Q: The target is a halobacterial output domain-containing protein from Natrialbaceae, possibly just one domain of it, and the binder is a nanobody.

Target sequence: MNERTTTNSPGCGFGQRVQYDRDDNEPPSIAVATALATYHGEDVTDSSVRLYDHIDPEALDSLFVHTYQGGTRSNGTVIFDVGEVTVTVRPETVEVAE

Starting nanobody: QVQLVESGGALVQPGGSLRLSCAASGFTFSYSIMSWYRQAPGKEREWVAAILVASGIISYEDSVKGRFTISRDDARNTVYLQMNSLKPEDTAVYYCARREYFRQDEFRYWGQGTQVTVSS

The two are predicted to dock like this:
């Protein structure tokens, strides 16, 4: 497992955290799916992630269109759950944590 | 409707090179994992290489690593497989395949294939 942990996880057990810095040209939906694959220790090209079960990727991307197509940034934050983890999407980052 | 059209298959000598193309339409190209598979006579179809189109992350089957290169051209919705140092065991029909990145493998789509033959 080649995950990078950027914060101290509280408690015992499986508290891990992934913070993914999104490239300006990468759609937020792709960043989310990639962060989830990383969290689960999966190859991103063969990941079991089913993002459509949890959020519409096109809708998510439209909320941040200015932050991934070279325009002015959006100020939105989107938070949703995928199974046991919470995904937080900000204009330039994605965080996956329990 | 999804369409995948492979081209570039040919007869080549061992040690030769060949570039396959896969023209894609009918889906959001950037939301795709595009892959090459191959099927030799009498064998099951096997995975060769994959690319996550949006980020360019790539993976290869071990037997082709260092010899084959997958790439894409986003303006043309096209995926390529550059095959170098070809061997007789690379002889197969090569298939382009698409899977939507956000869903499990339930909706994989296939092209019709292009024949690659490596013999002296």
């Amino acid at each position: 497992m080649n995950e990078r942990t950027t914060t101290n996880s509280p408690g015992c057990g499986f508290g891990q955290r992934v913070q993914y810095d999104r490239d300006d040209n990468e759609p937020p939906s792709i960043a989310v799916a990639t962060a989830l694959a990383t969290y689960h220790g999966e190859d991103v090209t063969d990941s079991s992630v089913r993002l459509y079960d949890h959020i519409d990727p096109e809708a998510l991307d439209s909320l941040f269109v200015h932050t991934y197509q070279g325009g002015t940034r959006s100020n939105g934050t989107v938070i949703f759950d995928v199974g046991e983890v919470t995904v937080t999407v900000r204009p330039e980052t994605v965080e996956v944590a329990e | 409707q999804v369409q995948l059209v492979e081209s570039g298959g040919a007869l080549v000598q061992p040690g030769g090179s060949l570039r396959l193309s896969c023209a894609a339409s009918g889906f959001t190209f950037s939301y795709s994992i595009m892959s090459w598979y191959r099927q030799a006579p009498g064998k099951e179809r096997e995975w060769v290489a994959a690319i996550l189109v949006a980020s360019g992350i790539i993976s290869y089957e071990d037997s082709v690593k260092g010899r084959f290169t997958i790439s894409r051209d986003d303006a043309r919705n096209t995926v390529y497989l550059q095959m170098n140092s070809l061997k007789p065991e690379d002889t197969a029909v090569y298939y382009c395949a698409r899977r939507e990145y956000f869903r499990q493998d339930e909706f994989r789509y296939w092209g019709q294939g292009t024949q690659v033959t490596v013999s002296s």

Where do they meet?

A: The site combines helical residues, including the target's Ile30, Ala33, Leu51 and Tyr52, with a loop running from Asp43 to Arg50. All complexes here are computed models, so the binding outcomes are predictions too. Nanobody numbering is sequential along the chain.

Q: The starting design is the template until a variant beats it. What does Tyr101→Arg do in CDR3?

A: Tyr101 lies against the target's Ile30, Ala33 and Val44 and hydrogen-bonds to Thr34. The arginine variant is a poorer predicted binder. It has no reliable pose, but a charge probably suits this largely nonpolar patch badly.

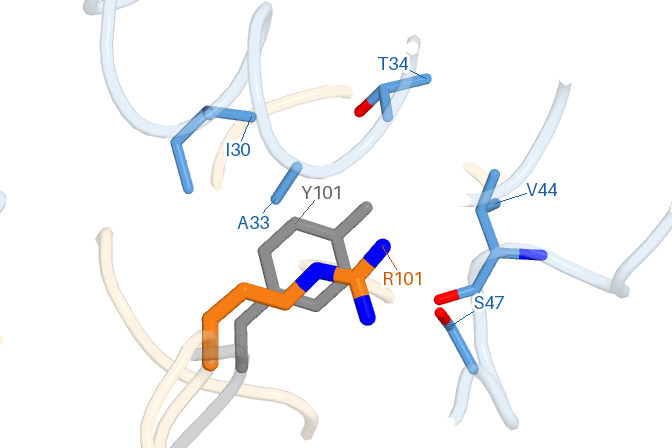
Tyr101→Arg is overlaid on the template's pose, old side chain gray and new orange, with target Ile30, Ala33, Thr34 and Val44 in blue. In every panel, a dashed line is a polar contact in that particular model; only those that persist from model to model count as bonds in the text.

Q: What about Tyr101→Asn + Phe102→Met?

A: Next to Tyr101, Phe102 nestles among the target's Ser29, Ile30, Ala33, Leu51, Tyr52 and Pro57, its backbone hydrogen-bonded to that of Leu51. The pair gives a poorer predicted binder. Losing both rings may cost packing, though the placement is uncertain and neither mutation can be singled out.

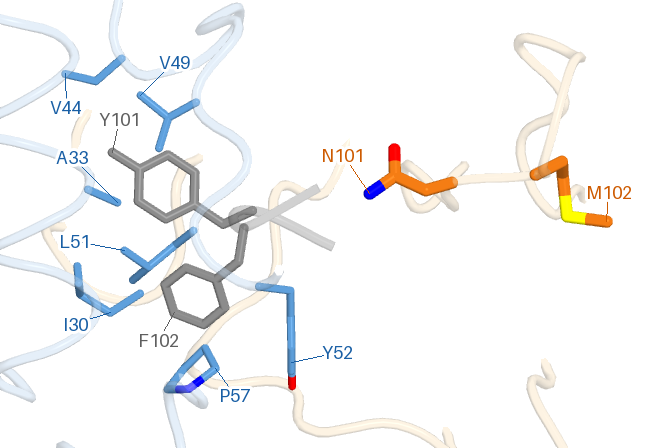
Tyr101→Asn + Phe102→Met is overlaid near target Ile30, Val44, Leu51 and Tyr52.

Q: And Phe102→Glu alone?

A: This replaces the ring lying between the target's Ile30 and Tyr52, and the result is a poorer predicted binder. No clear pose emerges. A carboxylate would likely pay heavily for shedding water among such hydrophobic neighbours.

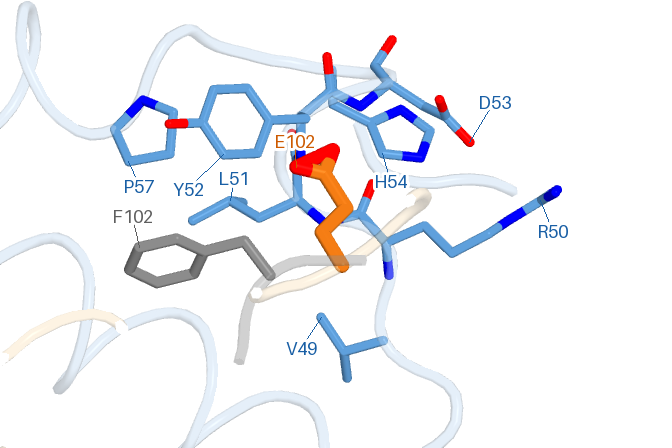
Phe102→Glu is superimposed beside target Leu51, Tyr52 and Pro57.

Q: How does Tyr101→Asp fare?

A: Exchanging the ring that touches the target's Ile30 and Val44 for aspartate makes a poorer predicted binder. Its contacts are unresolved, but since arginine also loses, the patch seems to disfavor charge of either sign.

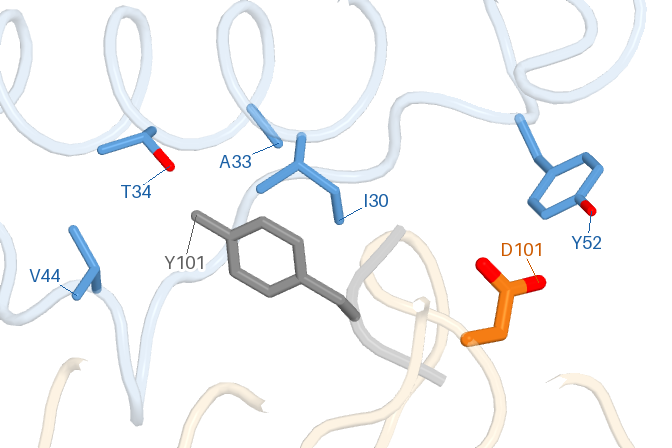
Tyr101→Asp is overlaid near target Ile30, Ala33, Thr34 and Val44.

Q: What happens with Ile33→Pro + Ile57→Thr?

A: The binder's Ile33, in CDR1, rests on target Thr45, and its Ile57, in CDR2, on target Val44. This variant is a poorer predicted binder, without a dependable pose. Proline could distort CDR1, or threonine could offer the target loop too little nonpolar surface.

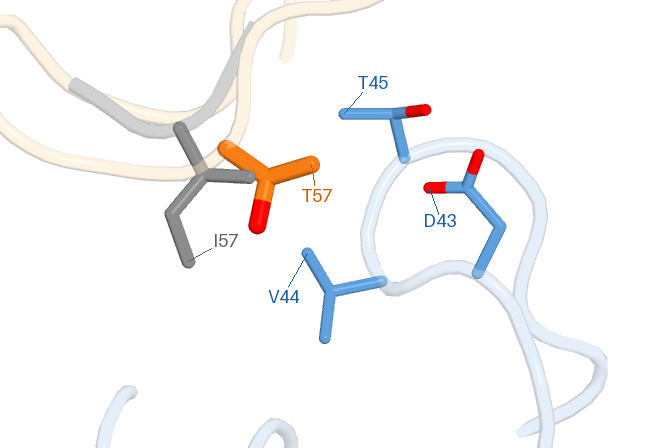
Ile57→Thr is superimposed beside target Asp43, Val44 and Thr45.

Q: And with Ser30→Val + Leu52→His?

A: The binder's Ser30 only grazes target Ile30, while its Leu52 packs against that residue. Together the mutations yield a poorer predicted binder. The geometry is uncertain; a polar histidine may be a worse partner for isoleucine, but the valine could also contribute.

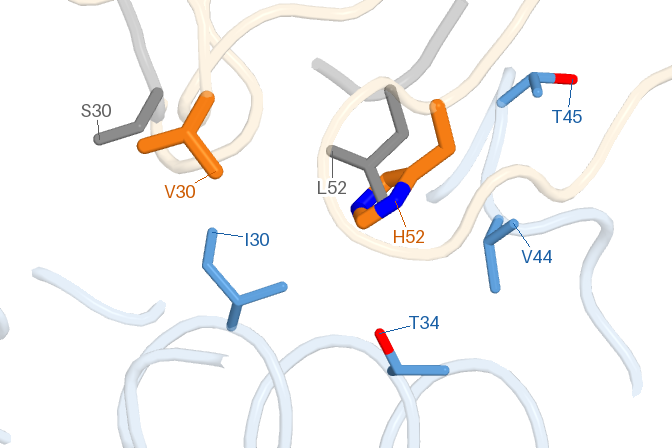
Ser30→Val + Leu52→His is shown with target Ile30, Thr34, Val44 and Thr45.

Q: What does the charge reversal Glu100→Arg do?

A: Glu100 leans on the target's Tyr52. With arginine, the nanobody is a poorer predicted binder. It cannot be placed with confidence, so repulsion from the binder's neighbouring Arg99 and Arg103 is only one possibility.

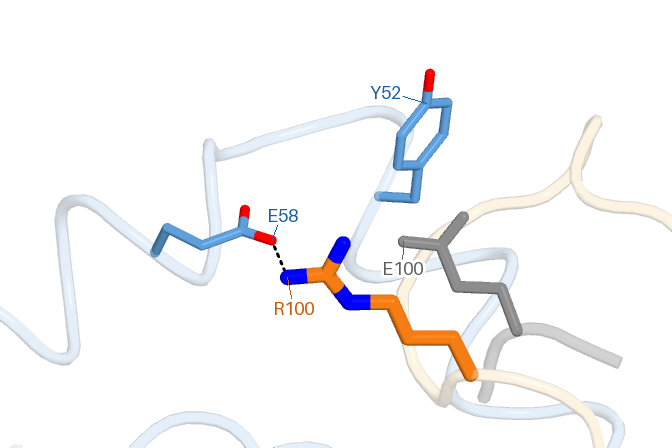
Glu100→Arg appears with target Tyr52 and Glu58.

Q: How about Tyr31→Leu + Phe102→Leu?

A: Tyr31, in CDR1, touches the target's Glu58 and hydrogen-bonds to Asp61, while Phe102 occupies the hydrophobic pocket around target Leu51. The double mutant is a poorer predicted binder, with no settled pose. Leucine cannot reproduce Tyr31's hydroxyl bond, which may matter, but this trial does not separate the mutations.

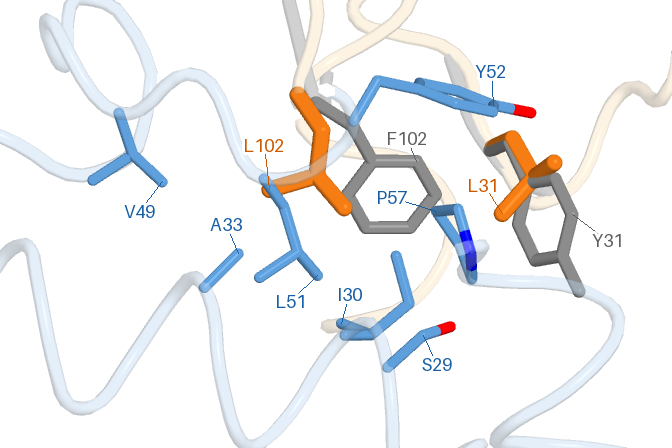
Tyr31→Leu + Phe102→Leu is overlaid with target Ile30, Leu51, Tyr52 and Pro57.

Q: What comes of Ala54→Ser?

A: Ala54, in CDR2, contacts the target's Ile30. The serine version is a comparable predicted binder, and the template stays. Its contacts are uncertain, though serine may simply be small enough to stand in for alanine.

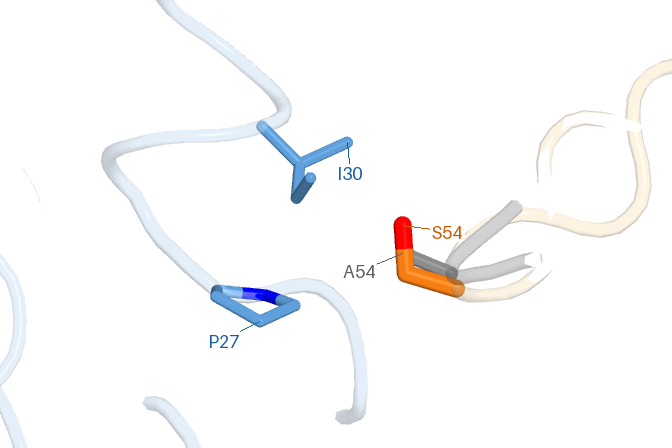
Ala54→Ser is shown beside target Pro27 and Ile30.

Q: And Arg99→Phe?

A: Arg99 hydrogen-bonds to the backbone of target Thr45. Phenylalanine makes a poorer predicted binder. There is no trustworthy pose, but the ring cannot donate that bond and may fit awkwardly against this polar stretch of loop.

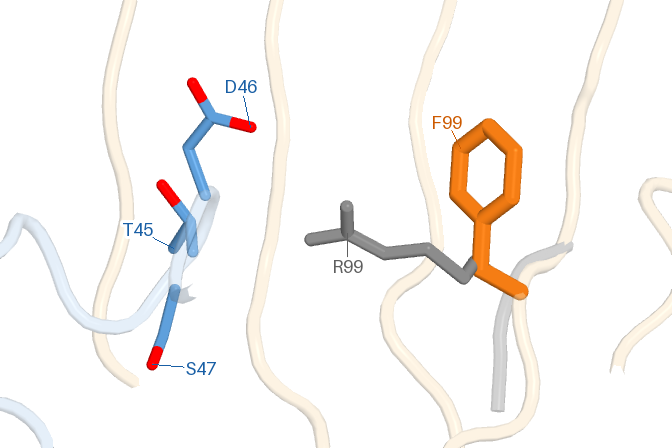
Arg99→Phe is superimposed near target Thr45, Asp46 and Ser47.

Q: What about Ser59→Leu?

A: Ser59, in CDR2, also hydrogen-bonds to target Thr45. Here the outcome is a poorer predicted binder. Although the new arrangement is unclear, trading a small hydroxyl for a bulky hydrocarbon plausibly both removes the bond and crowds the loop.

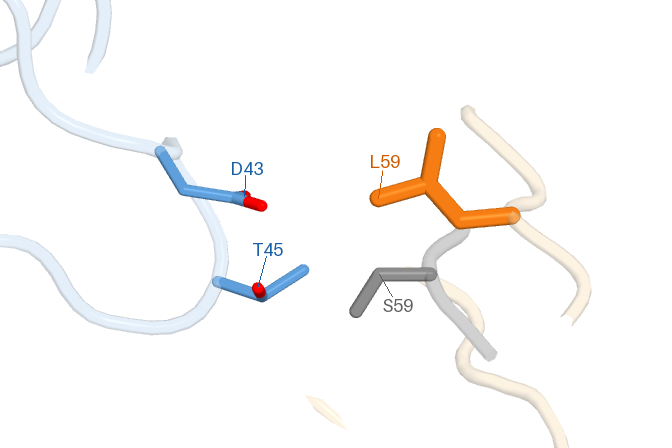
Ser59→Leu appears with target Asp43 and Thr45.

Q: How does Arg99→His + Tyr101→His compare?

A: Arg99 reaches the backbone of target Thr45, and Tyr101 covers the patch around target Ala33. The histidine pair is a poorer predicted binder, again lacking a firm pose. Histidine might be too short at position 99, too polar at 101, or both.

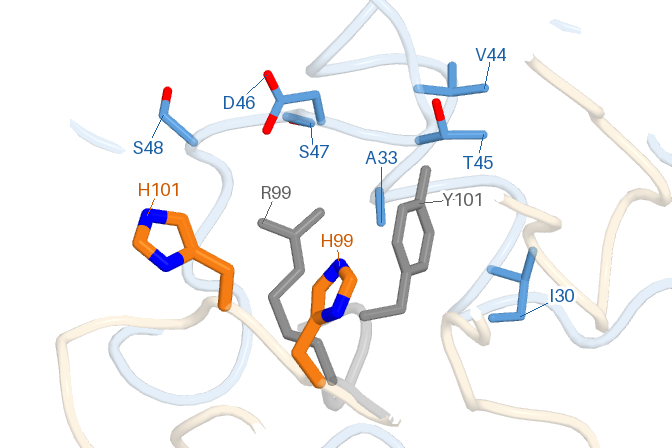
Arg99→His + Tyr101→His is overlaid near target Ile30, Ala33, Val44 and Thr45.

Q: What does Phe102→Leu + Arg108→Leu give?

A: Phe102 fills its pocket and pairs with the backbone of target Leu51, whereas Arg108, late in CDR3, has no lasting contact with the target. This variant is a better predicted binder and becomes the template.

Leu102 still touches the target's Ser29, Ile30, Tyr52 and Pro57, but gives up Ala33 and Leu51, backbone bond included. Tyr101 trades its bond to the backbone of target Thr34 for one to that of Val44, and Tyr31 leaves target Glu58. Leu108 makes no steady contact either, so the contacts do not explain the gain. An indirect effect on the shape of CDR3 is conceivable, but neither mutation is tested alone.

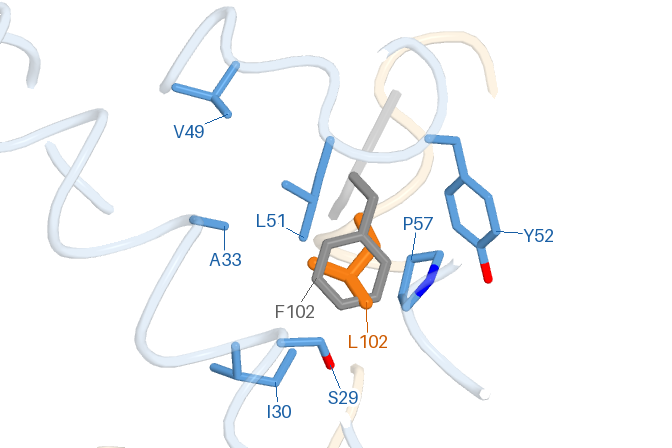
Phe102→Leu is shown among target Ser29, Ile30, Leu51, Tyr52 and Pro57.

Q: On that template, what about Tyr101→Val + Leu102→Phe?

A: Tyr101 covers the target's Ile30, Ala33 and Val44, bonding to Thr34 and the Val44 backbone, and Leu102 sits against target Ser29, Ile30, Tyr52 and Pro57. The combination makes a better predicted binder, so both mutations carry forward alongside Leu108.

The restored Phe102 regains the target's Ala33 and Leu51 and forms backbone hydrogen bonds with Leu51 and Tyr52. Val101 merely brushes its patch. Elsewhere, Tyr31 returns to target Glu58, the binder's Leu52 reaches target Val44, and Arg99 bonds to the backbone of target Thr45. Tyrosine is therefore dispensable at 101 in this setting. A compact nonpolar residue may let its neighbours settle closer, though the returning phenylalanine could account for the gain.

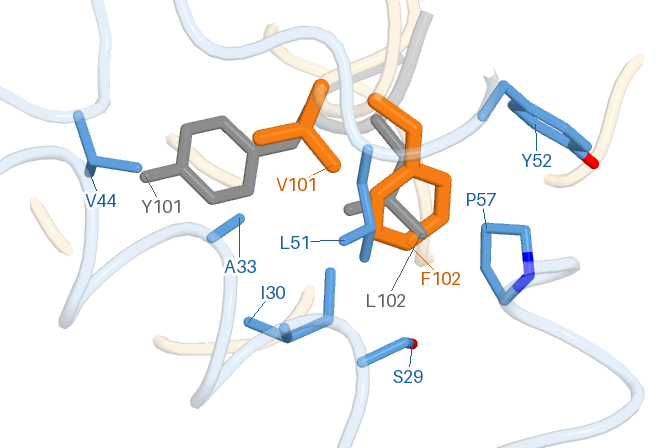
Tyr101→Val + Leu102→Phe appears with target Ile30, Ala33, Val44, Leu51 and Tyr52.

Q: What happens with Arg103→Tyr?

A: Arg103 lies against the target's Tyr52. With tyrosine the design is a better predicted binder, and it takes over as the template.

Tyr103 runs along the target's Ser48, Val49 and Arg50 and hydrogen-bonds to the backbone of Ser47. The binder's Gln104 now packs against target Tyr52, and its Glu106 forms a salt bridge with target Arg50. As the only mutation, this one earns the credit. The ring probably gives the loop a broad surface to rest on, and removing a positive charge near Arg50 may help as well.

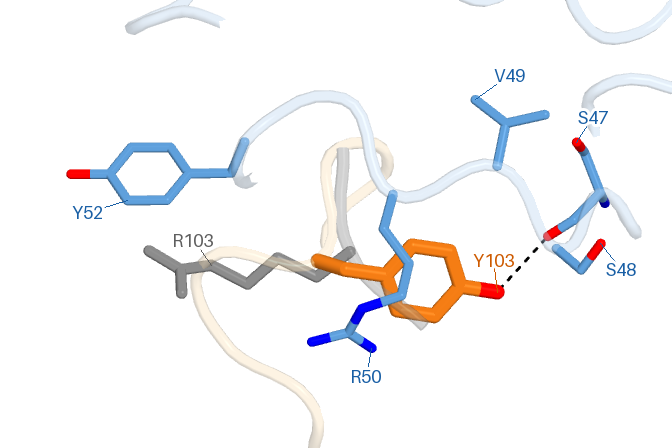
Arg103→Tyr is shown with target Ser47, Ser48, Val49, Arg50 and Tyr52.

Q: And Tyr103→Asn + Gln104→Pro?

A: Tyr103 holds the target loop from Ser47 to Arg50, while Gln104 both touches and hydrogen-bonds to target Tyr52. Replacing them produces a poorer predicted binder.

The positions exchange partners: Asn103 meets target Tyr52, as does Phe102, and Pro104 lies on target Ser48, Val49 and Arg50. Much the same surface is covered, but the hydrogen bonds from 103 and 104 are gone, which may explain the loss.

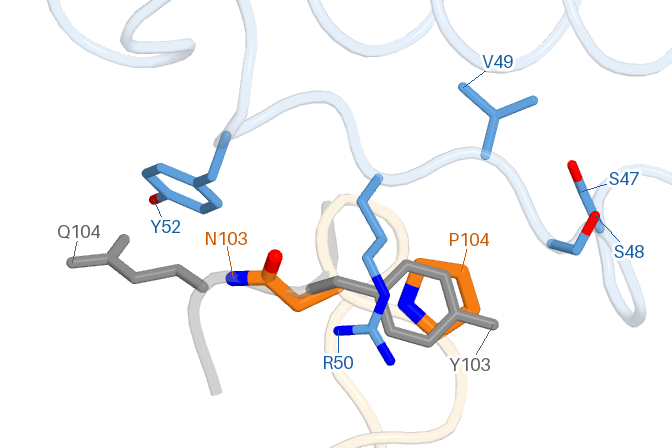
Tyr103→Asn + Gln104→Pro appears beside target Ser47, Ser48, Val49, Arg50 and Tyr52.

Q: How does Phe102→Tyr + Tyr103→Lys do?

A: Phe102 sits in the pocket, paired with the backbone of target Leu51 and Tyr52, and Tyr103 lines the adjoining loop. This is a far poorer predicted binder.

Tyr102 gains a hydrogen bond to target Ser29 but loses the Ala33 contact and the backbone bond to Tyr52. Lys103 leaves the loop for target Tyr52, Gln104 shifts from there to target Ser48 and Arg50, and Tyr31 picks up target Ile30. The added hydroxyl may keep the ring from seating fully, while lysine brings positive charge back near target Arg50. Either could be responsible, and a new hydrogen bond evidently need not mean a better design.

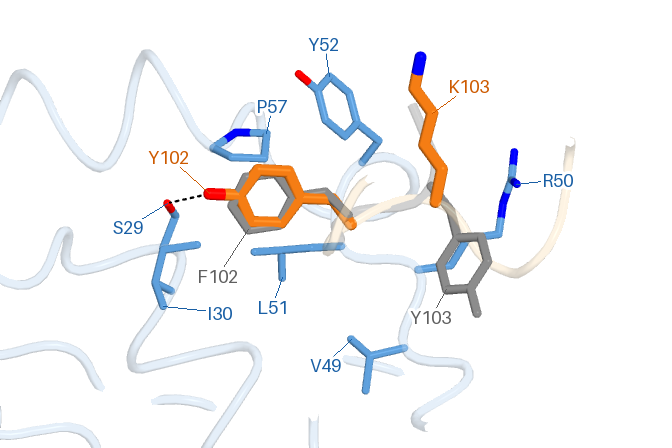
Phe102→Tyr + Tyr103→Lys is shown with target Ser29, Ile30, Arg50, Leu51 and Tyr52.

Q: What about Val101→Trp + Gln104→Phe?

A: Val101 lightly skims the target's Ile30, Ala33, Val44 and Val49, and Gln104 bonds to target Tyr52. A much poorer predicted binder results, with no convincing pose. Tryptophan may overfill the space, and phenylalanine lacks glutamine's hydrogen-bonding amide, but their shares are unknown.

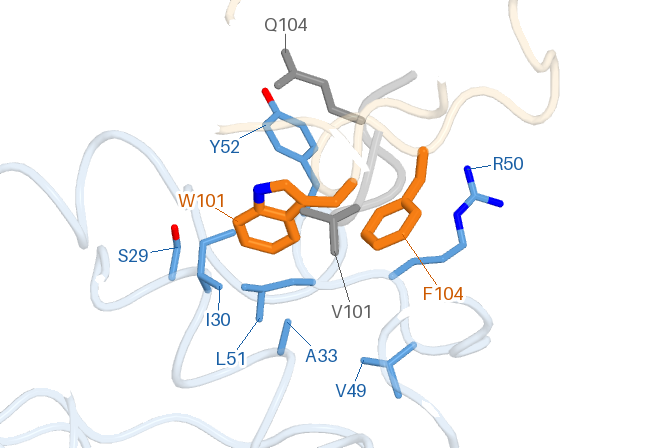
Val101→Trp + Gln104→Phe appears with target Ile30, Ala33, Val49, Arg50 and Tyr52.

Q: And Ser55→Gly + Gln104→Pro?

A: Ser55, in CDR2, touches the target's Glu26, and Gln104 engages target Tyr52. The variant is a far poorer predicted binder. Its placement is unreliable; glycine might loosen CDR2, while proline removes the amide and constrains CDR3.

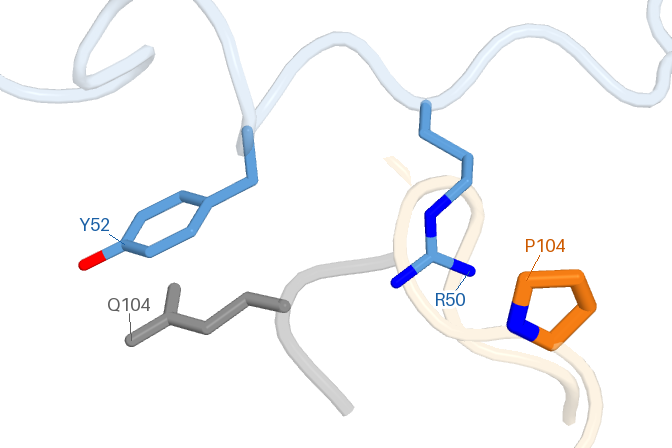
Gln104→Pro is overlaid near target Arg50 and Tyr52.

Q: Which design comes out best overall?

A: It is the template carrying Tyr101→Val + Arg103→Tyr + Arg108→Leu, with phenylalanine back at 102. It is a far better predicted binder than the start, and its interface is modelled with moderate confidence.

Final sequence: QVQLVESGGALVQPGGSLRLSCAASGFTFSYSIMSWYRQAPGKEREWVAAILVASGIISYEDSVKGRFTISRDDARNTVYLQMNSLKPEDTAVYYCARREVFYQDEFLYWGQGTQVTVSS

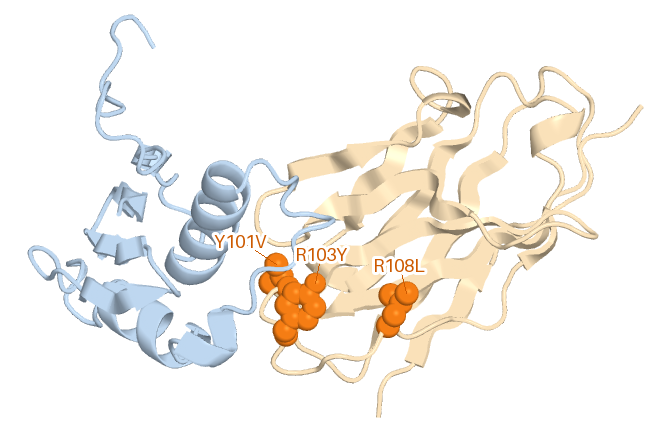
The whole complex shows the target in pale blue and the binder in pale orange, with side chains that differ from the start as orange spheres.

Q: So what does this target want from a binder?

A: The predictions favor a CDR3 that puts phenylalanine at 102 into the pocket of target Ser29, Ile30, Ala33, Leu51 and Pro57, with backbone pairing to Leu51 and Tyr52. Beside it, they favor tyrosine at 103 along the target's Ser47 to Arg50 loop. The best design also has a small nonpolar residue at 101, glutamine at 104 for target Tyr52, and glutamate at 106 for target Arg50. Its Leu108 has no established role.

Around that core, the predictions favor keeping the binder's nonpolar Ile33, Leu52 and Ile57 against the target's Ile30, Val44 and Thr45, a small residue at 54, and the hydrogen bonds from Tyr31 to target Asp61 and Ser59 to target Thr45. They argue against charge at 101, glutamate at 102, phenylalanine at 99, arginine at 100 and leucine at 59. Tryptophan at 101, tyrosine at 102, lysine or asparagine at 103, and proline or phenylalanine at 104 also look unpromising, though that evidence comes only from paired mutations.